An arginine on a helix of the target, a bacterial response regulatory domain-containing protein, met the starting nanobody in two ways: it paired with an aspartate and lay against a tryptophan.

Target sequence: MDAVVFTKSRQEYGMLSGILADESPGMRVSQGSMDGHYHLEHKYDIVVVGVDGAQGMELVCAYRERFGDALVIWITDDPYFAGVAIRTHIFDFIVRPLAESRFRETVRKLMAGKTDSWQRMPACWRGMEIDCL

Starting nanobody sequence: QVKLQESGGGLVQPGGSLRLSCASSVPINSDLDMGWYRQAPGKQRELVAGISDGGRIYYADSVKGRFTISRDDAKNTVFLQMNSLTTEDTAVYYCNALRWIGDRVKFYWGQGTQVTVSS

A model of the two together, with the target as the first chain:
């Protein structure tokens, strides 16, 4: 089993990759380059997108279009993207700030074979509405 | 394949207004979410405003109350009316389309139009 983590923060990469390794011994975790062509040529079992703004959206959309069965975890500072996350059926969508316990919880669900982690988002986010905050 | 063509950028004084247009090569009222992003020098491309194929509208907090996104389905065009411009609004503005085929999505960008707010 292999995973790729996209993030611009060295500290965040260490935290995310550490949690992935803790929860799945023997998993290979790579740091993704921001060259989407390179990582679109290799299918990873788990894709973690911790890149804000348009670049994060592009990575999620491109990966989901090319690898419809890849398990994507999307971490972003903009709850606007919740509608895209719902419609593309990604595994989990996390709005910053990111707590280690929140990410560990989703990794544990993923390793247990659960498919509905994003269902925990409030119903008002499913239609790209943000007024419930 | 969706082709997007922006127009309406230019140089404007602080407090001024501009109206950006984005013409789409395909109908915008059928599984196409449209939006405007901007990229200032040294910054990432950020969402400014979006309009879904069902007409739901979103604005970034930094432009809310000053910018208005709208669409003309007959012309396959999305507009961004930008009022009360400040130097913080200086950026290249990009039209974006998300084209849905079921639960799959492809994204498309225009070439961008420069907006410069300067005295």
């Amino acid at each position: 089993m292999d995973a790729v983590v996209f993030t611009k923060s060295r500290q965040e990469y260490g935290m995310l990759s550490g949690i992935l390794a803790d929860e799945s011994p023997g998993m290979r975790v790579s740091q993704g380059s921001m060259d989407g062509h390179y990582h679109l040529e290799h299918k990873y079992d788990i894709v973690v997108v911790g890149v804000d703004g348009a670049q994060g959206m592009e990575l999620v959309c491109a990966y989901r279009e090319r690898f419809g069965d890849a398990l994507v975890i999307w971490i972003t500072d903009d709850p606007y993207f919740a509608g895209v996350a719902i419609r593309t059926h990604i595994f989990d969508f996390i709005v910053r700030p990111l707590a280690e316990s929140r990410f560990r919880e989703t990794v544990r669900k993923l390793m247990a074979g659960k498919t509905d982690s994003w269902q925990r988002m409030p119903a008002c986010w499913r239609g790209m509405e943000i007024d419930c905050l | 394949q969706v082709k997007l063509q922006e127009s309406g950028g230019g140089l404007v004084q602080p407090g001024g207004s501009l109206r950006l247009s984005c013409a789409s090569s395909v109908p915008i009222n059928s599984d196409l979410d449209m939006g405007w992003y901007r990229q200032a020098p040294g910054k990432q491309r950020e969402l400014v405003a979006g309009i879904s194929d069902g007409g739901r509208i979103y604005y970034a907090d930094s432009v809310k109350g000053r910018f208005t996104i709208s669409r003309d389905d007959a012309k396959n065009t999305v507009f961004l009316q930008m009022n009360s411009l400040t130097t913080e609004d200086t950026a290249v503005y990009y039209c974006n389309a998300l084209r849905w085929i079921g639960d799959r999505v492809k994204f498309y960008w225009g070439q961008g139009t420069q907006v410069t707010v300067s005295s």

All structures and effects on binding described here were computed, not measured. Each step made replacements in the reference, the best binder up to that point.

## Step 1: Asp103

In the presence of p.Asp103Ser, predicted binding was enhanced, and the variant became the reference. In the binder's CDR3 loop, aspartate had hydrogen-bonded to target His89 and rested against it, whereas serine only grazed target Arg87, Thr88 and His89. The contacts did not explain the gain.

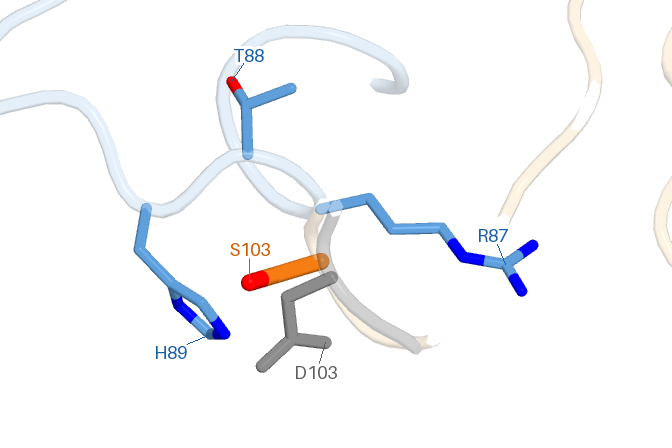
Close-up of p.Asp103Ser, with the old side chain gray, the new one orange, and target Arg87, Thr88 and His89 blue. Each close-up shows one of several predicted models, with close polar atoms joined by dashes; some don't hold up in repeat predictions, and the text doesn't count them.

## Step 2: Asp31

Given p.Asp31Tyr, modelled binding dropped sharply. The CDR1 aspartate had formed a salt bridge with target Arg87, which neutral tyrosine could not reproduce. The variant could not be placed reliably, so the roles of lost charge and added bulk remained unclear.

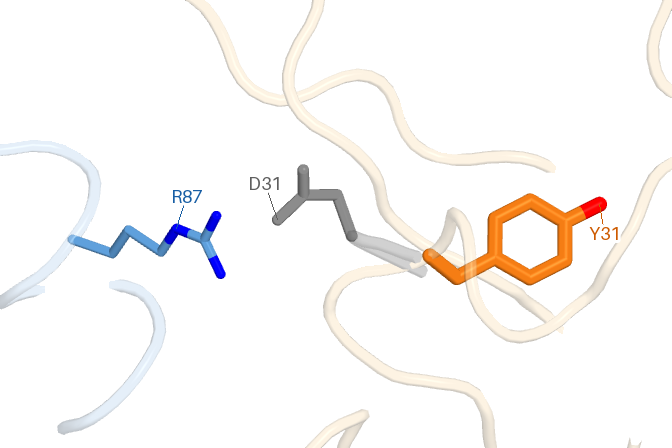
The p.Asp31Tyr variant laid onto the earlier pose, beside target Arg87.

## Step 3: Gly102

After p.Gly102Trp, the binder was predicted to hold the target far more loosely than the reference did. The backbone of this CDR3 glycine had hydrogen-bonded to target Arg87; with tryptophan, no dependable complex emerged. The larger residue may have disfavored the loop's shape.

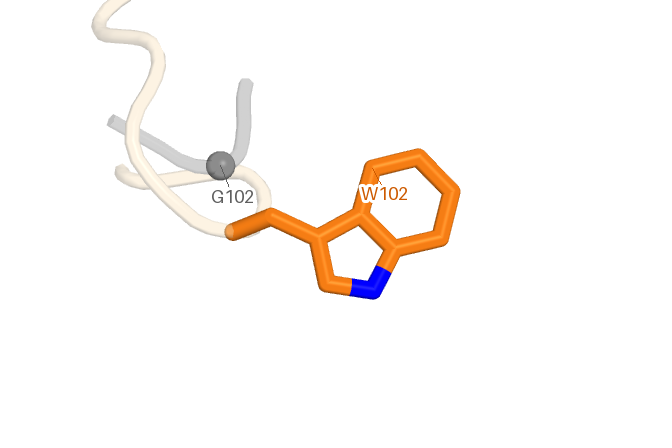
Close-up of p.Gly102Trp, with no target residue near enough to be drawn.

## Step 4: Trp100

Judged against the reference, the p.Trp100Gln variant's computed hold was much looser. The CDR3 tryptophan had covered target Val84, Arg87 and Thr88, and glutamine left the binding geometry uncertain. A flexible, polar amide was probably a poor substitute for a broad ring.

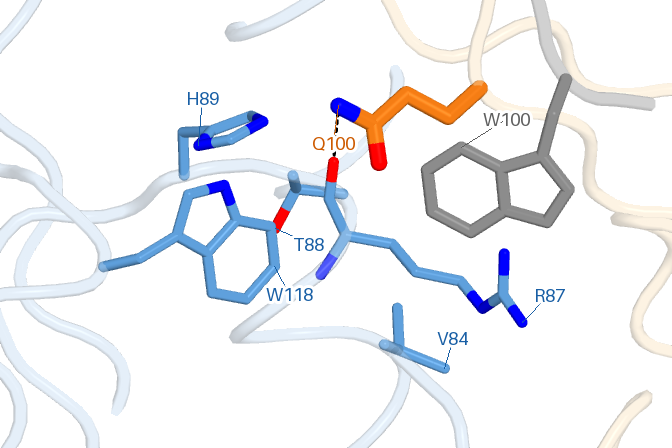
Close-up of p.Trp100Gln among target Val84, Arg87, Thr88 and His89.

## Step 5: Trp100 again

Placed in the reference, p.Trp100Phe shifted predicted binding favorably and was kept. Phenylalanine covered the same three target residues. Binder Asp33 and Asp53 gained salt bridges to target Arg87, and binder Val105 reached target Thr88, although binder Gly102 lost its hydrogen bond. The smaller ring may have preserved the packing while letting neighboring loops settle around the arginine.

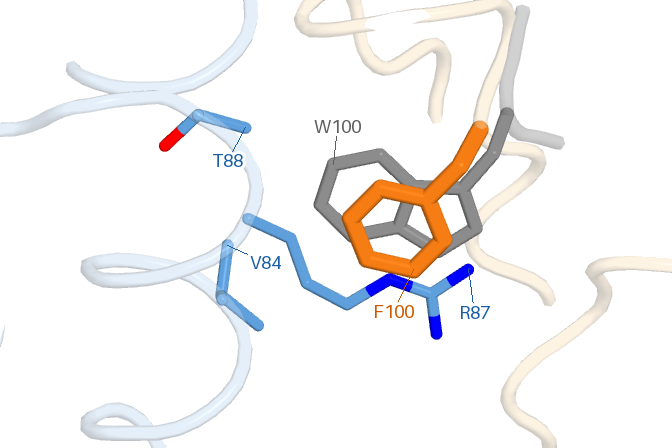
Close-up of p.Trp100Phe with target Val84, Arg87 and Thr88.

## Step 6: Asp33 and Gly102

With p.Asp33Glu + p.Gly102Pro, modelled binding was diminished. The longer CDR1 acid left target Arg87 to lie against and hydrogen-bond with target Tyr80, while proline lost glycine's faint contact with the arginine. Binder Arg104 reached target Glu65, but binder Asp31, Phe100 and Ser103 lost contacts with target Arg87, Val84 and His89, respectively. The grip on this helix seemed disturbed, though neither replacement could be blamed alone.

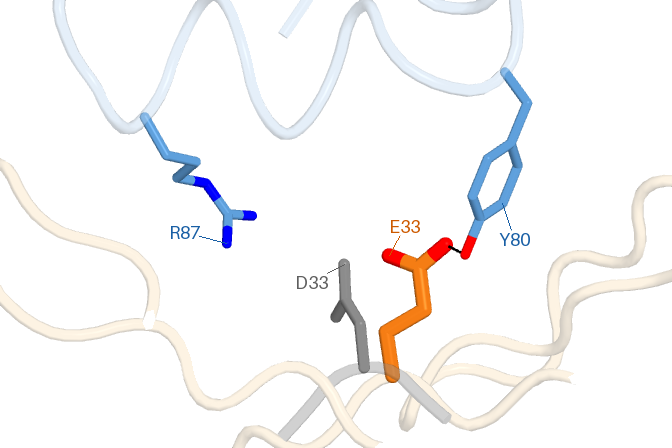
Close-up of p.Asp33Glu with target Tyr80 and Arg87.

## Step 7: Gly50 and Phe100

Given p.Gly50Tyr + p.Phe100Ser, predicted binding fell steeply, and no trustworthy pose was found. The CDR2 glycine had skimmed target Tyr80, and the phenylalanine had covered target Val84, Arg87 and Thr88. Losing the ring was a plausible cause, as with glutamine, but crowding at binder position 50 could have contributed.

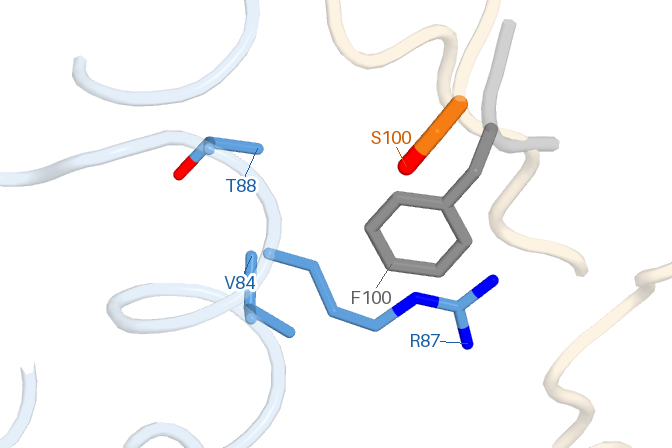
The p.Phe100Ser replacement laid onto the earlier pose, with target Val84, Arg87 and Thr88.

## Step 8: Phe107

After p.Phe107Tyr, the binder was expected to hold on about as tightly as the reference, which was retained. The CDR3 ring still lay against target Glu58 and Cys61 and now also met target Met57. The hydroxyl seemed to be accommodated without clear benefit.

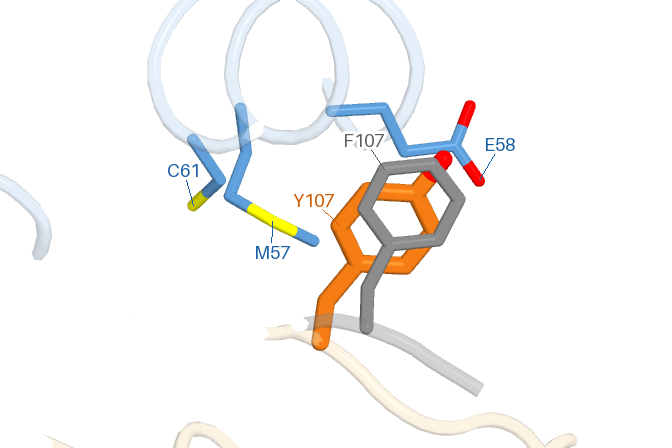
Close-up of p.Phe107Tyr with target Met57, Glu58 and Cys61.

## Step 9: Tyr58

The p.Tyr58Phe variant's computed hold was neither firmer nor looser, so the reference stood. Either ring at this CDR2 position rested on target Tyr80, suggesting that the binder's hydroxyl added little.

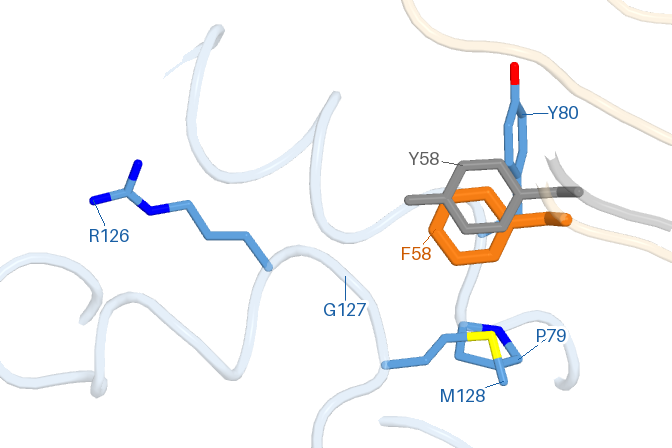
Close-up of p.Tyr58Phe near target Pro79, Tyr80 and Gly127.

## Step 10: Asp31, Asp53 and Ser103

Placed in the reference, p.Asp31Glu + p.Asp53Asn + p.Ser103Asn left predicted binding where it was and was not adopted. Binder positions 31 and 53 both lost their salt bridges to target Arg87. Binder Asn103 met target Thr88 as well as His89, and binder Arg56 gained contacts with target Met128 and Glu129. Either these gains compensated or the bridges mattered little, so a lost bridge alone might not explain step 2.

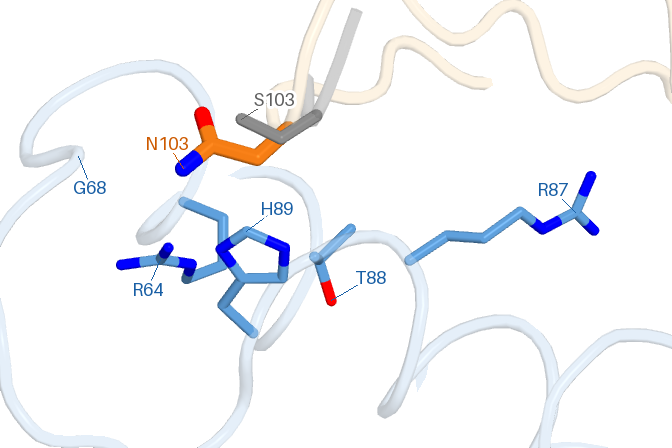
Close-up of p.Ser103Asn near target Arg87, Thr88 and His89.

## Step 11: Asp33, Tyr58 and Phe107

In the presence of p.Asp33Met + p.Tyr58Arg + p.Phe107Tyr, modelled binding was enhanced, and all three were carried forward. Methionine exchanged aspartate's bridge to target Arg87 for nonpolar contact with target Tyr80 and Val84. Binder Arg58 stayed against that tyrosine and added a salt bridge to target Asp78. Binder Tyr107 again reached target Met57, while binder Ser103 slipped from target His89. Because p.Phe107Tyr alone had been neutral, the gain probably involved one or both of its companions.

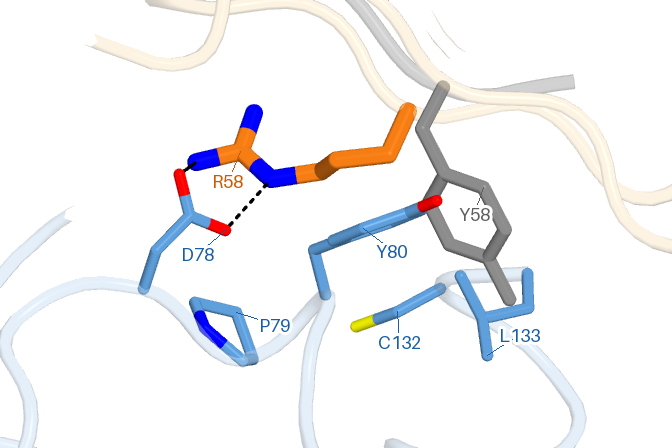
Close-up of p.Tyr58Arg near target Asp78, Pro79 and Tyr80.

## Step 12: Ile51 and Ser52

Given p.Ile51Trp + p.Ser52Thr, predicted binding rose, and this variant became the reference. In CDR2, isoleucine had only brushed target Tyr80, and serine had lacked a stable partner. Now the tryptophan's backbone hydrogen-bonded to that tyrosine, and threonine leaned on it, perhaps helped by its extra methyl group. Binder Ser30 gained a backbone hydrogen bond to target Arg87, and binder Asp53 and Arg58 settled against target Gly83 and Asp78, respectively. The two contributions could not be separated.

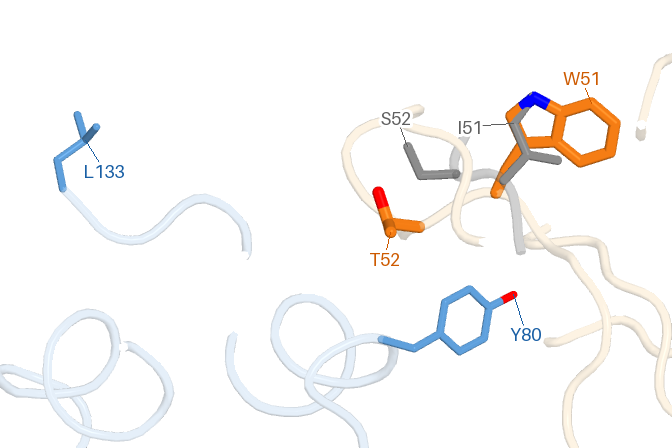
Close-up of p.Ile51Trp + p.Ser52Thr with target Tyr80 and Leu133.

## Step 13: Leu98

After p.Leu98Phe, the modelled binder held on more loosely than the reference did. The CDR3 leucine had touched target Met57, and phenylalanine also reached target Phe81 and Val84. Wider contact did not explain the loss, though the rigid ring may have fitted awkwardly.

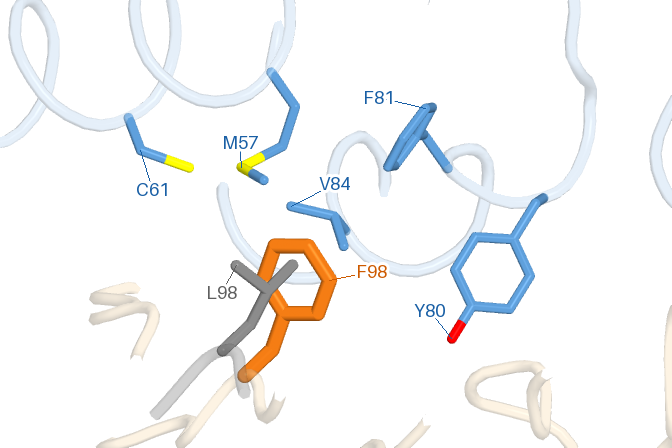
Close-up of p.Leu98Phe among target Met57, Phe81 and Val84.

## Step 14: Tyr107

Judged against the reference, the p.Tyr107Arg variant's predicted hold was looser. Arginine kept the contacts with target Met57, Glu58 and Cys61, added Ala62, and formed salt bridges with target Glu58 and Glu65. These pairings possibly failed to repay the loss of the ring and the cost of stripping water from the charges.

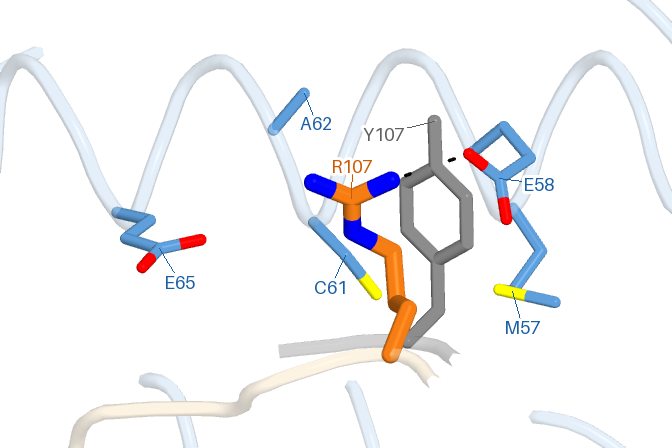
Close-up of p.Tyr107Arg with target Met57, Glu58, Cys61, Ala62 and Glu65.

## Step 15: Asn96

Placed in the reference, p.Asn96Thr shifted computed binding unfavorably. Asparagine, at the base of CDR3, had grazed target Met57, whereas threonine made no lasting contact. Binder Leu98 reached target Phe81, but packing was lost between binder Arg45 and target Ala54, and between binder Arg58 and target Asp78 and Pro79. The effect was probably indirect.

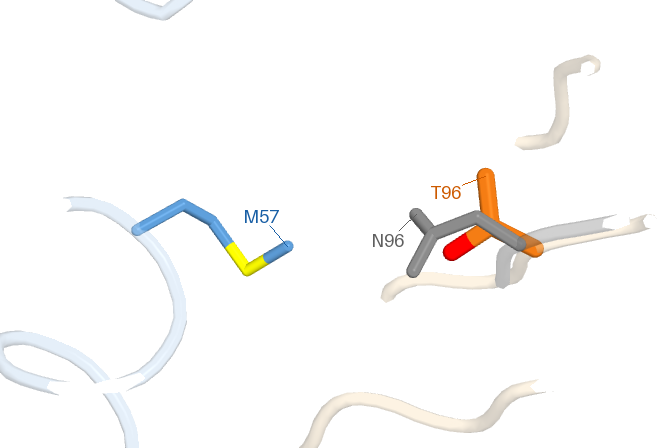
Close-up of p.Asn96Thr beside target Met57.

## Step 16: Gly50, Leu98 and Ser103

With p.Gly50Asp + p.Leu98Tyr + p.Ser103Asp, predicted binding was greatly diminished. Glycine had skimmed target Tyr80, leucine had rested on target Met57, and serine had brushed target Arg87, Thr88 and His89. The variant gave no credible pose. Earlier steps had disfavored a ring at binder position 98 and aspartate at 103, but no single cause was isolated here.

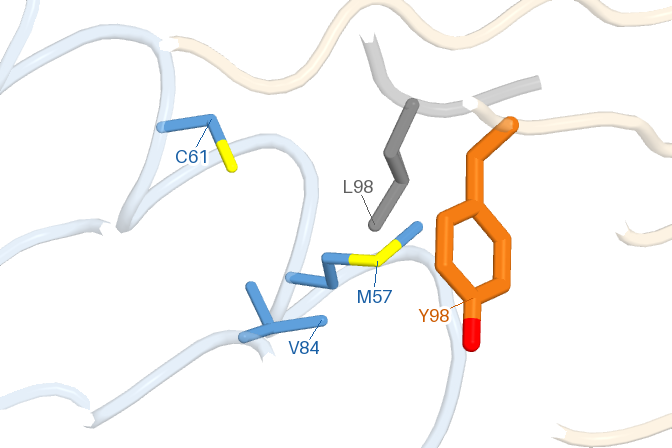
Close-up of p.Leu98Tyr with target Met57, Cys61 and Val84.

## The resulting interface

The best design was that of step 12, predicted to bind far better than the start. It carried p.Asp33Met + p.Ile51Trp + p.Ser52Thr + p.Tyr58Arg + p.Trp100Phe + p.Asp103Ser + p.Phe107Tyr.

Final sequence: QVKLQESGGGLVQPGGSLRLSCASSVPINSDLMMGWYRQAPGKQRELVAGWTDGGRIRYADSVKGRFTISRDDAKNTVFLQMNSLTTEDTAVYYCNALRFIGSRVKYYWGQGTQVTVSS

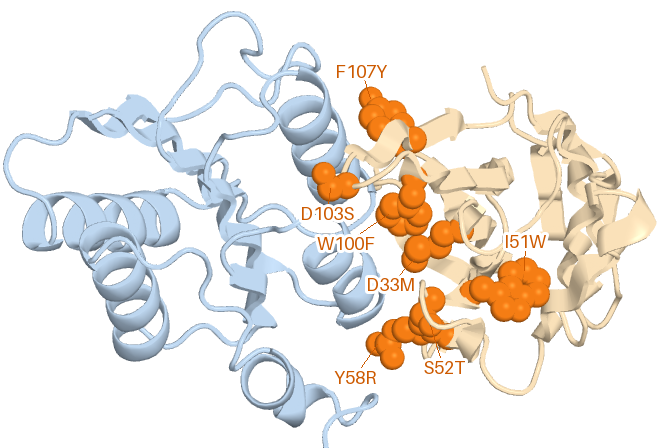
The whole final complex, with the target pale blue, the binder pale orange, and side chains that differ from the start as orange spheres.

The predictions favored a binder that engaged three patches. Around target Arg87, they preferred phenylalanine at binder position 100, with Asp31 and Asp53 supplying salt bridges and a small neutral residue at 103. Around target Tyr80 and Asp78, they favored binder Met33 with Arg58, and Trp51 with Thr52, each supported only in combination. Along the target helix bearing Ala54, Met57 and Glu58, they favored leucine at binder position 98 and phenylalanine or tyrosine at 107, beside the unvaried framework contacts of Tyr37, Arg45 and Trp109.

They disfavored large aromatics at binder positions 31, 98 and 102, a polar residue in place of the ring at 100, arginine at 107 and threonine at 96. Both combinations that replaced binder Gly50 also fared badly. Side-chain fit appeared to be a better guide to predicted binding than added contacts or salt bridges alone.